The target is an EthD domain-containing protein from Rhodobacterales.

Target sequence: MYTVAFIMKRKPGMSLEDFLAYYRDRHGPRMVELIKDKGLLAYEHFPVAAQKEGRYLAEDGPAYDAVSVYSFETEAQAEECWEMPEVIEDSAAFIDFDTMVALPTNRRTVFMFG

Starting binder sequence: VEREIRRSIRDLRRSGARLREFTFPLPGGDLEIYVQERRDRETGEPYYLVFIKREGAPEIERRTVRLRDLEQ

All structures and outcomes below are computed predictions, and none has been confirmed by experiment.

## Step 1: I60M

Summed up in a word, the prediction for I60M is better. The starting binder has no reliable placement on the target, whereas the variant settles into one, with its loop residue M60 against the target's I88 and E89. Methionine is longer and more flexible than isoleucine, which may help it reach this patch. The variant becomes the working design.

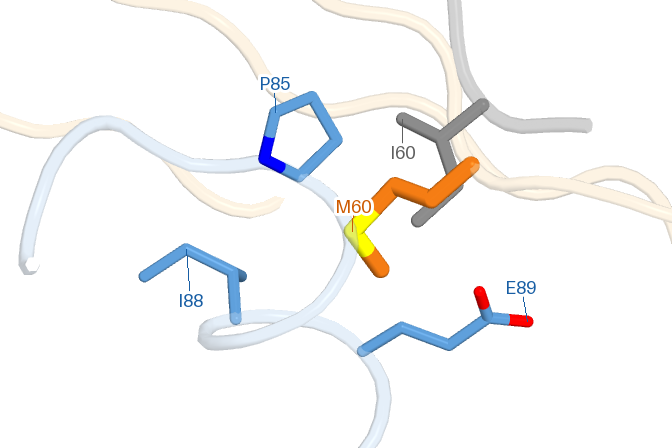
The I60M edit, with the old side chain in gray, the new one in orange, and target residues P85, I88 and E89 in blue. The close-ups each come from a single predicted structure, whose polar contacts are dashed; some don't hold up in repeat predictions, and the text doesn't count them.

## Step 2: R62K

Were the binder to take on R62K, the expected result would be essentially no change in binding. On the binder's fourth strand, R62 hydrogen-bonds to the backbone of target E83. Lysine keeps that bond, adds a salt bridge to E83 and rests against target P85. The extra contacts bring no evident gain, so R62 stays.

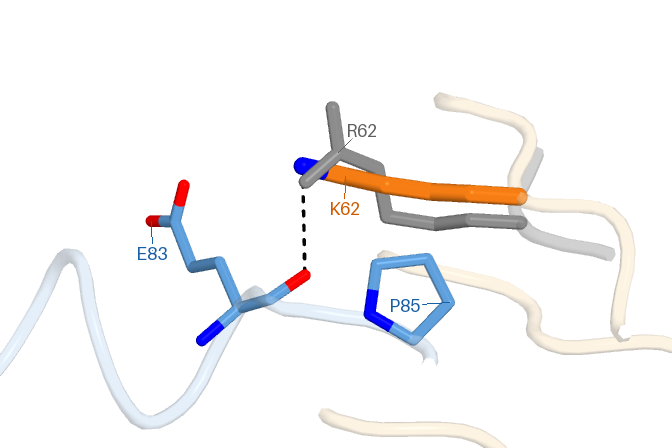
R62K beside target residues E83 and P85.

## Step 3: E21D

With E21D, predicted binding comes out weaker than for the working design. Binder E21, on the first strand, forms a salt bridge with target K11, lies against F97 and makes a backbone hydrogen bond to D98, although the like-charged D96 is close. The variant cannot be placed reliably. Aspartate keeps the charge but is one carbon shorter, which suggests that reach matters. E21 is retained.

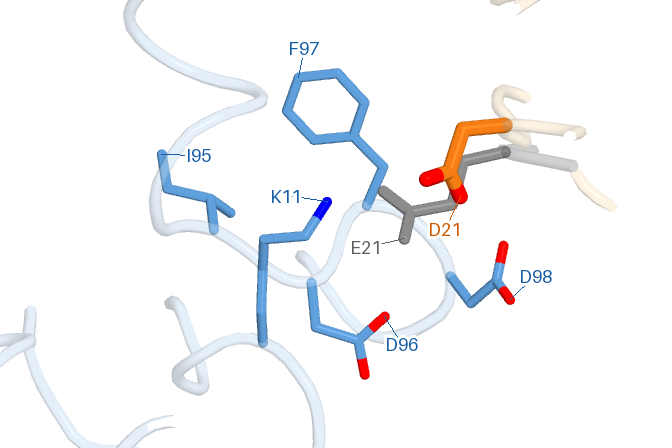
E21D with target residues K11, I95, D96, F97 and D98.

## Step 4: R20H

All told, the R20H variant is predicted to bind the target more weakly. R20, also on the binder's first strand, makes a salt bridge with target D98, and with histidine there the binder's position becomes uncertain. Histidine is shorter and mostly uncharged at neutral pH, so it probably cannot sustain the pairing. The edit is dropped.

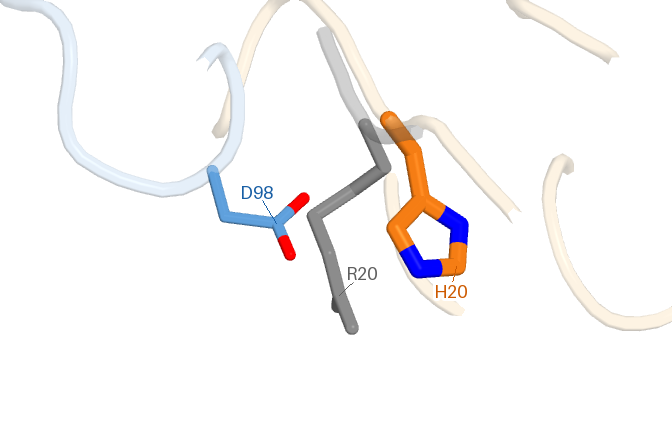
R20H next to target residue D98.

## Step 5: I52Y+R62K

In a word, the computed effect of I52Y+R62K is neutral. Position 52, on the binder's third strand, has no lasting contact with the target as either isoleucine or tyrosine. K62 meets target E83 and P85 just as it does in step 2, where it is neutral alone. The tyrosine therefore seems tolerated, but neither edit is carried forward.

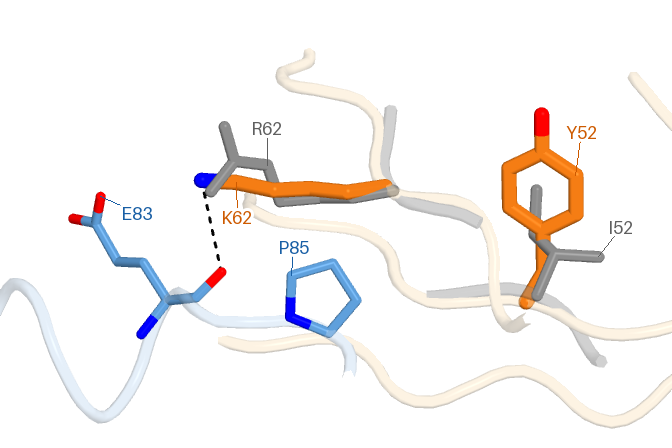
I52Y+R62K, shown with target residues E83 and P85.

## Step 6: R6K

If the binder took on R6K, modelled binding would stay about the same. Position 6 lies in the binder's first helix, and neither side chain there engages the target consistently. A swap that preserves charge outside the contact surface has little obvious means of affecting the interface. The working design keeps R6.

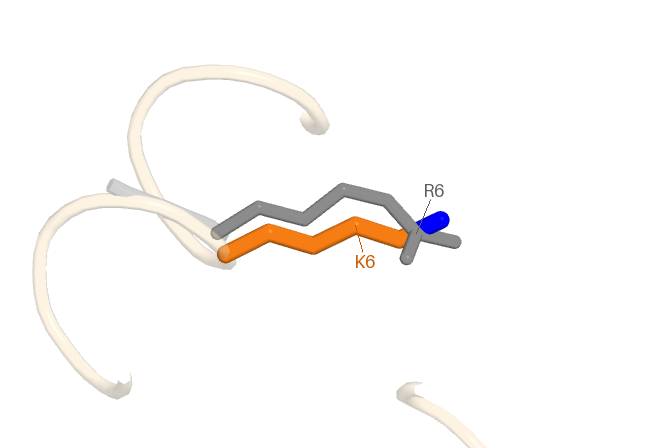
R6K, with no target residue near enough to be drawn.

## Step 7: M60N

With M60N, computed binding comes out far weaker than for the working design. The binder's M60 lies against target I88 and E89, and asparagine leaves the complex without a dependable arrangement. A short polar amide is a poor partner for I88. Since isoleucine also falls short here, the position appears to need length or flexibility as well as nonpolar character. M60 stays.

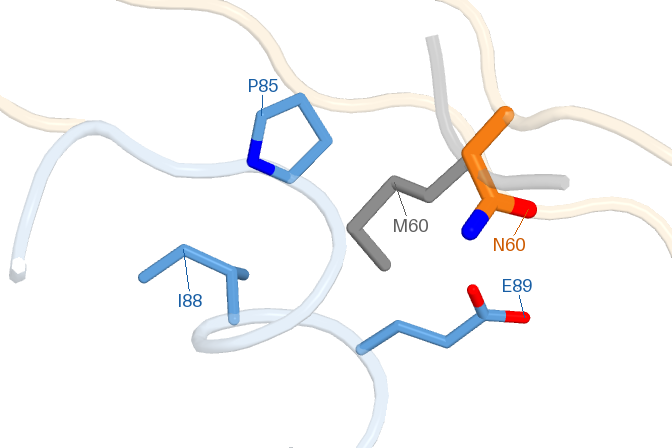
The M60N variant laid onto the earlier design's pose, with target residues P85, I88 and E89.

## Step 8: F51N

Overall, the F51N variant is expected to bind the target more weakly. From the binder's third strand, F51 presses against target E83, P85 and I88, while the variant has no well-defined placement. The likely reason is that a small amide cannot replace the broad nonpolar face that the ring offers to proline and isoleucine. F51 is kept.

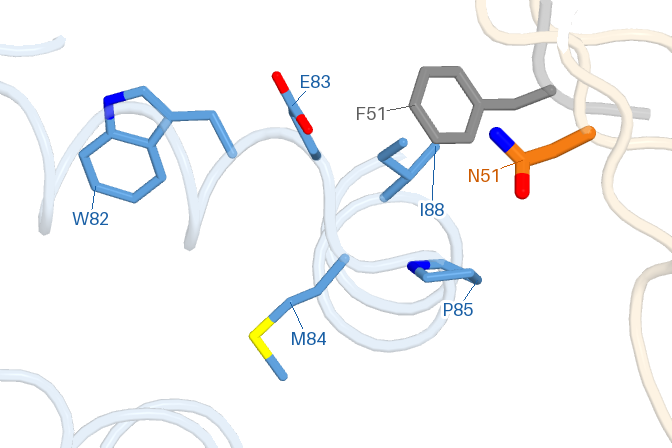
F51N among target residues W82, E83, M84, P85 and I88.

## Step 9: Q36V+E59D

The one-word prediction for Q36V+E59D is worse. Q36, on the binder's second strand, hydrogen-bonds to the backbone of target W82, and the loop residue E59 only grazes target E89. After both edits, the binder's placement is unreliable. Valine's side chain cannot make that hydrogen bond, which may be the cost, but both positions are shortened together and neither can be singled out. Both edits are discarded.

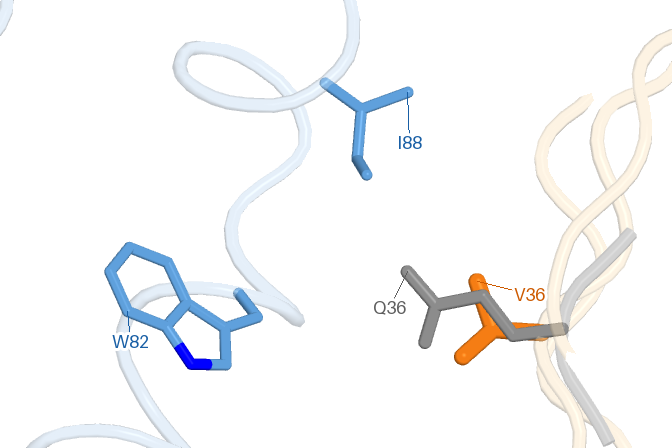
The Q36V edit with target residues W82 and I88.

## Step 10: R38K

Were the binder to adopt R38K, the result would be a predicted improvement in binding. R38, on the binder's second strand, forms salt bridges with target E79 and E83 and also leans on E83. Lysine keeps both bridges without that packing. Its compact charged tip may fit the acidic pair more easily, though the contacts alone do not explain the gain. K38 joins the working design.

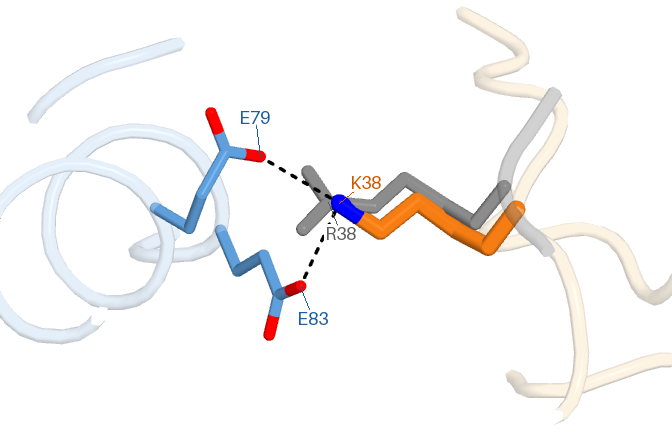
R38K with target residues E79 and E83.

## Step 11: Q36M+E59R

With Q36M+E59R, modelled binding comes out far stronger than for the working design. Binder position 36 trades its hydrogen bond to the backbone of target W82 for packing against that residue. E59 has no persistent contact at this stage, and R59 just brushes target E89. Elsewhere, binder K38 now packs against target E83, and M60 gains a backbone hydrogen bond to E89. Binder E21 loses its contact with target F97, and M60 loses one it had acquired with P85.

Methionine suits an aromatic neighbour, and a positive loop charge may suit the acidic surface nearby, but their contributions cannot be separated. Both edits are carried forward.

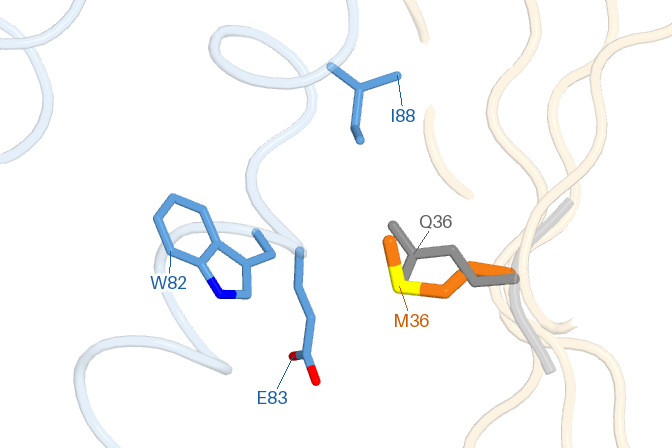
The Q36M edit with target residues W82, E83 and I88.

## Step 12: F51D

All told, the F51D variant is predicted to bind far more weakly. Where the binder's ring covers target E83, P85 and I88, aspartate only skims the latter two. Binder M60 also loses its packing on I88 and its backbone bond to E89. New contacts, from binder E21 to target F97 and from M36 to E83, do not compensate. Together with F51N, this points to a need for nonpolar bulk, and a negative charge near E83 may add a penalty. F51 stays.

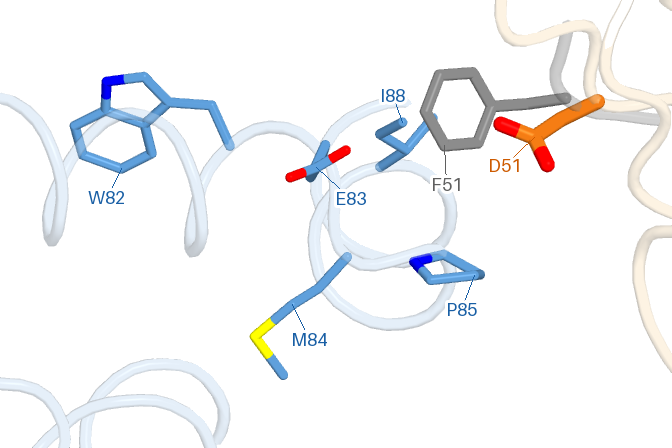
F51D among target residues W82, E83, M84, P85 and I88.

## Step 13: L49K

Put in a word, the modelled effect of L49K is neutral. L49, on the binder's third strand, rests on target E83, and lysine does the same while adding a salt bridge. Binder M36 and R62 also gain interactions with E83, while K38 exchanges its packing there for a hydrogen bond to the backbone of target E79. Binder M60 loses its backbone bond to E89. These shifts may cancel, or E83, already paired with K38, may gain little from more positive partners. L49 is retained.

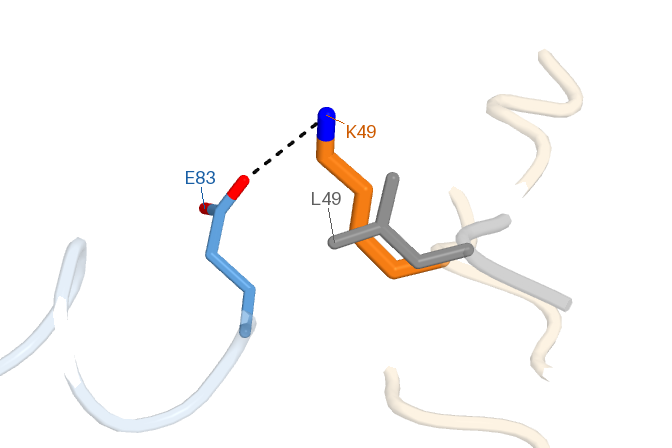
L49K beside target residue E83.

## Step 14: M36H+R62N

Were the binder to take on M36H+R62N, the expected result would be a large loss of binding. Beforehand, binder M36 sits against target W82 and R62 bonds to the backbone of target E83. Afterwards, no trustworthy placement emerges. Histidine is stiffer and more polar than methionine, and asparagine lacks the reach shared by arginine and lysine, so either edit or both could be responsible. Neither is kept.

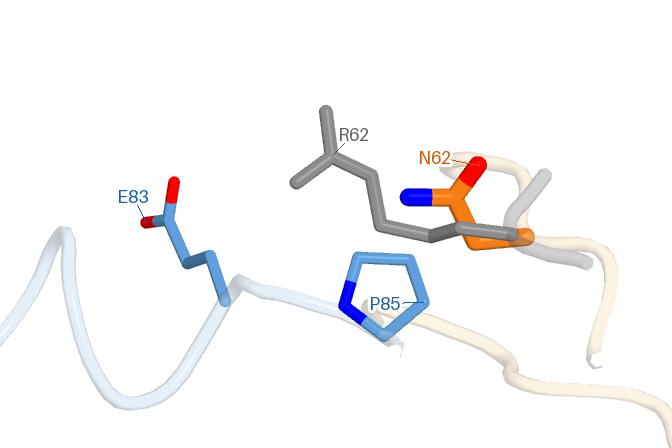
The R62N edit with target residues E83 and P85.

## Step 15: Y34V

With Y34V, predicted binding comes out far stronger than for the working design. On the binder's second strand, Y34 contacts target I88, A92 and F97, and valine keeps only I88 and F97. Meanwhile, binder K53 gains packing against target E89, and binder E21 no longer lies near the like charge of target D96. A smaller side chain may let the surfaces seat better, and valine is also well suited to strands. V34 enters the working design.

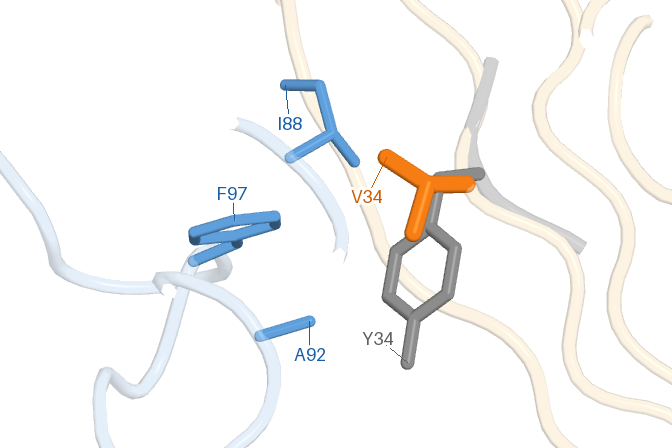
Y34V with target residues I88, A92 and F97.

## Step 16: L19K

On balance, the L19K variant binds far more weakly in the prediction. Position 19, on the binder's first strand, touches target F97 as either leucine or lysine, so the contacts do not account for the drop. One possibility is the cost of partly burying a charge against a nonpolar ring. L19 stays.

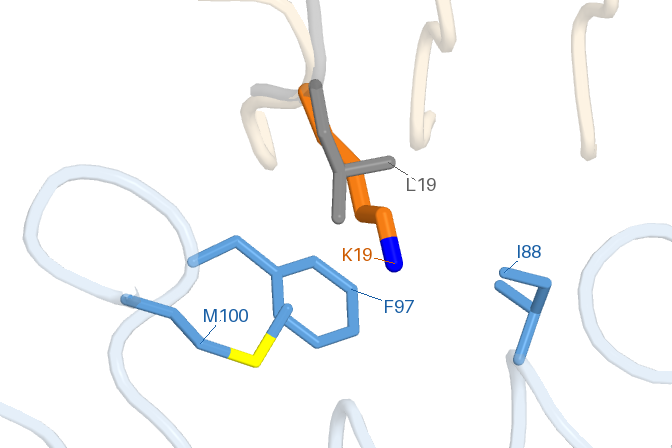
L19K with target residues I88, F97 and M100.

## Step 17: E21R+K53M

Summed up briefly, the prediction for E21R+K53M is far worse. At binder position 21, the salt bridge with target K11 becomes a meeting of like charges, although arginine hydrogen-bonds to the backbones of target A92 and I95 and rests on A92. On the binder's third strand, K53 packs and pairs with target E89, whereas methionine makes no lasting contact. Binder M60 also loses its backbone bond to E89. The broken charge pairs are a plausible cause, with each edit's share unknown. Both edits are rejected.

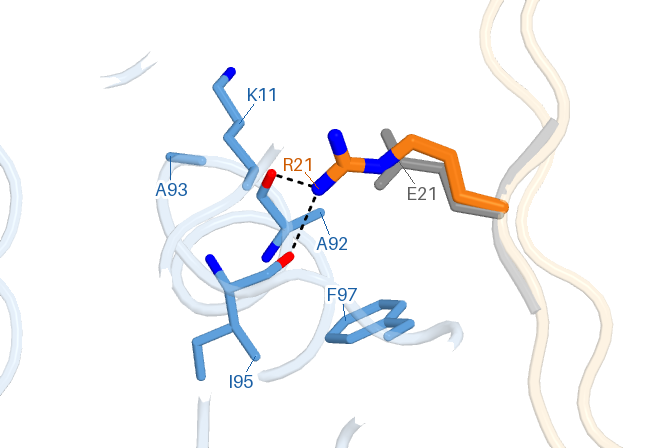
The E21R edit with target residues K11, A92, A93, I95 and F97.

## The resulting design

The best design carries Y34V+Q36M+R38K+E59R+I60M. It is predicted to bind far better than the starting binder, and its interface is modelled with confidence.

Final binder sequence: VEREIRRSIRDLRRSGARLREFTFPLPGGDLEIVVMEKRDRETGEPYYLVFIKREGAPRMERRTVRLRDLEQ

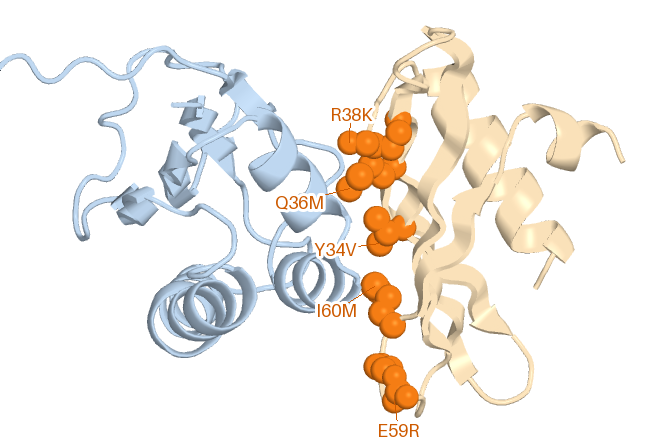
The whole final complex, with the target in pale blue, the binder in pale orange, and side chains that differ from the start as orange spheres.

## What this target wants

The predictions favor a sheet that lays nonpolar side chains over the target's W82, P85, I88 and F97. On the binder, that means leucine at 19, compact valine at 34, a broad ring at 51 and flexible methionine at loop position 60. Methionine at 36 covers W82, though its benefit is seen only together with arginine at 59. Fit seems to count for more than size, since valine outperforms tyrosine at 34 while touching less of the target.

Around this patch, the predictions favor complementary charges with enough reach. Binder R20 pairs with target D98, binder E21 with target K11, binder K38 with target E79 and E83, and binder K53 with target E89, although K53 is never edited alone. Lysine is preferred to arginine at 38, while either serves at 62 to reach the backbone of target E83. Further salt bridges to E83 bring no predicted gain, nor do the swaps at the noncontacting binder positions 6 and 52.

The predictions disfavor small polar or acidic residues at binder position 51, asparagine at 60, lysine at 19, histidine at 20 and a shorter acid at 21. The paired edits also suggest caution about shortening 62, placing valine or histidine at 36, reversing the charge at 21 or removing it at 53.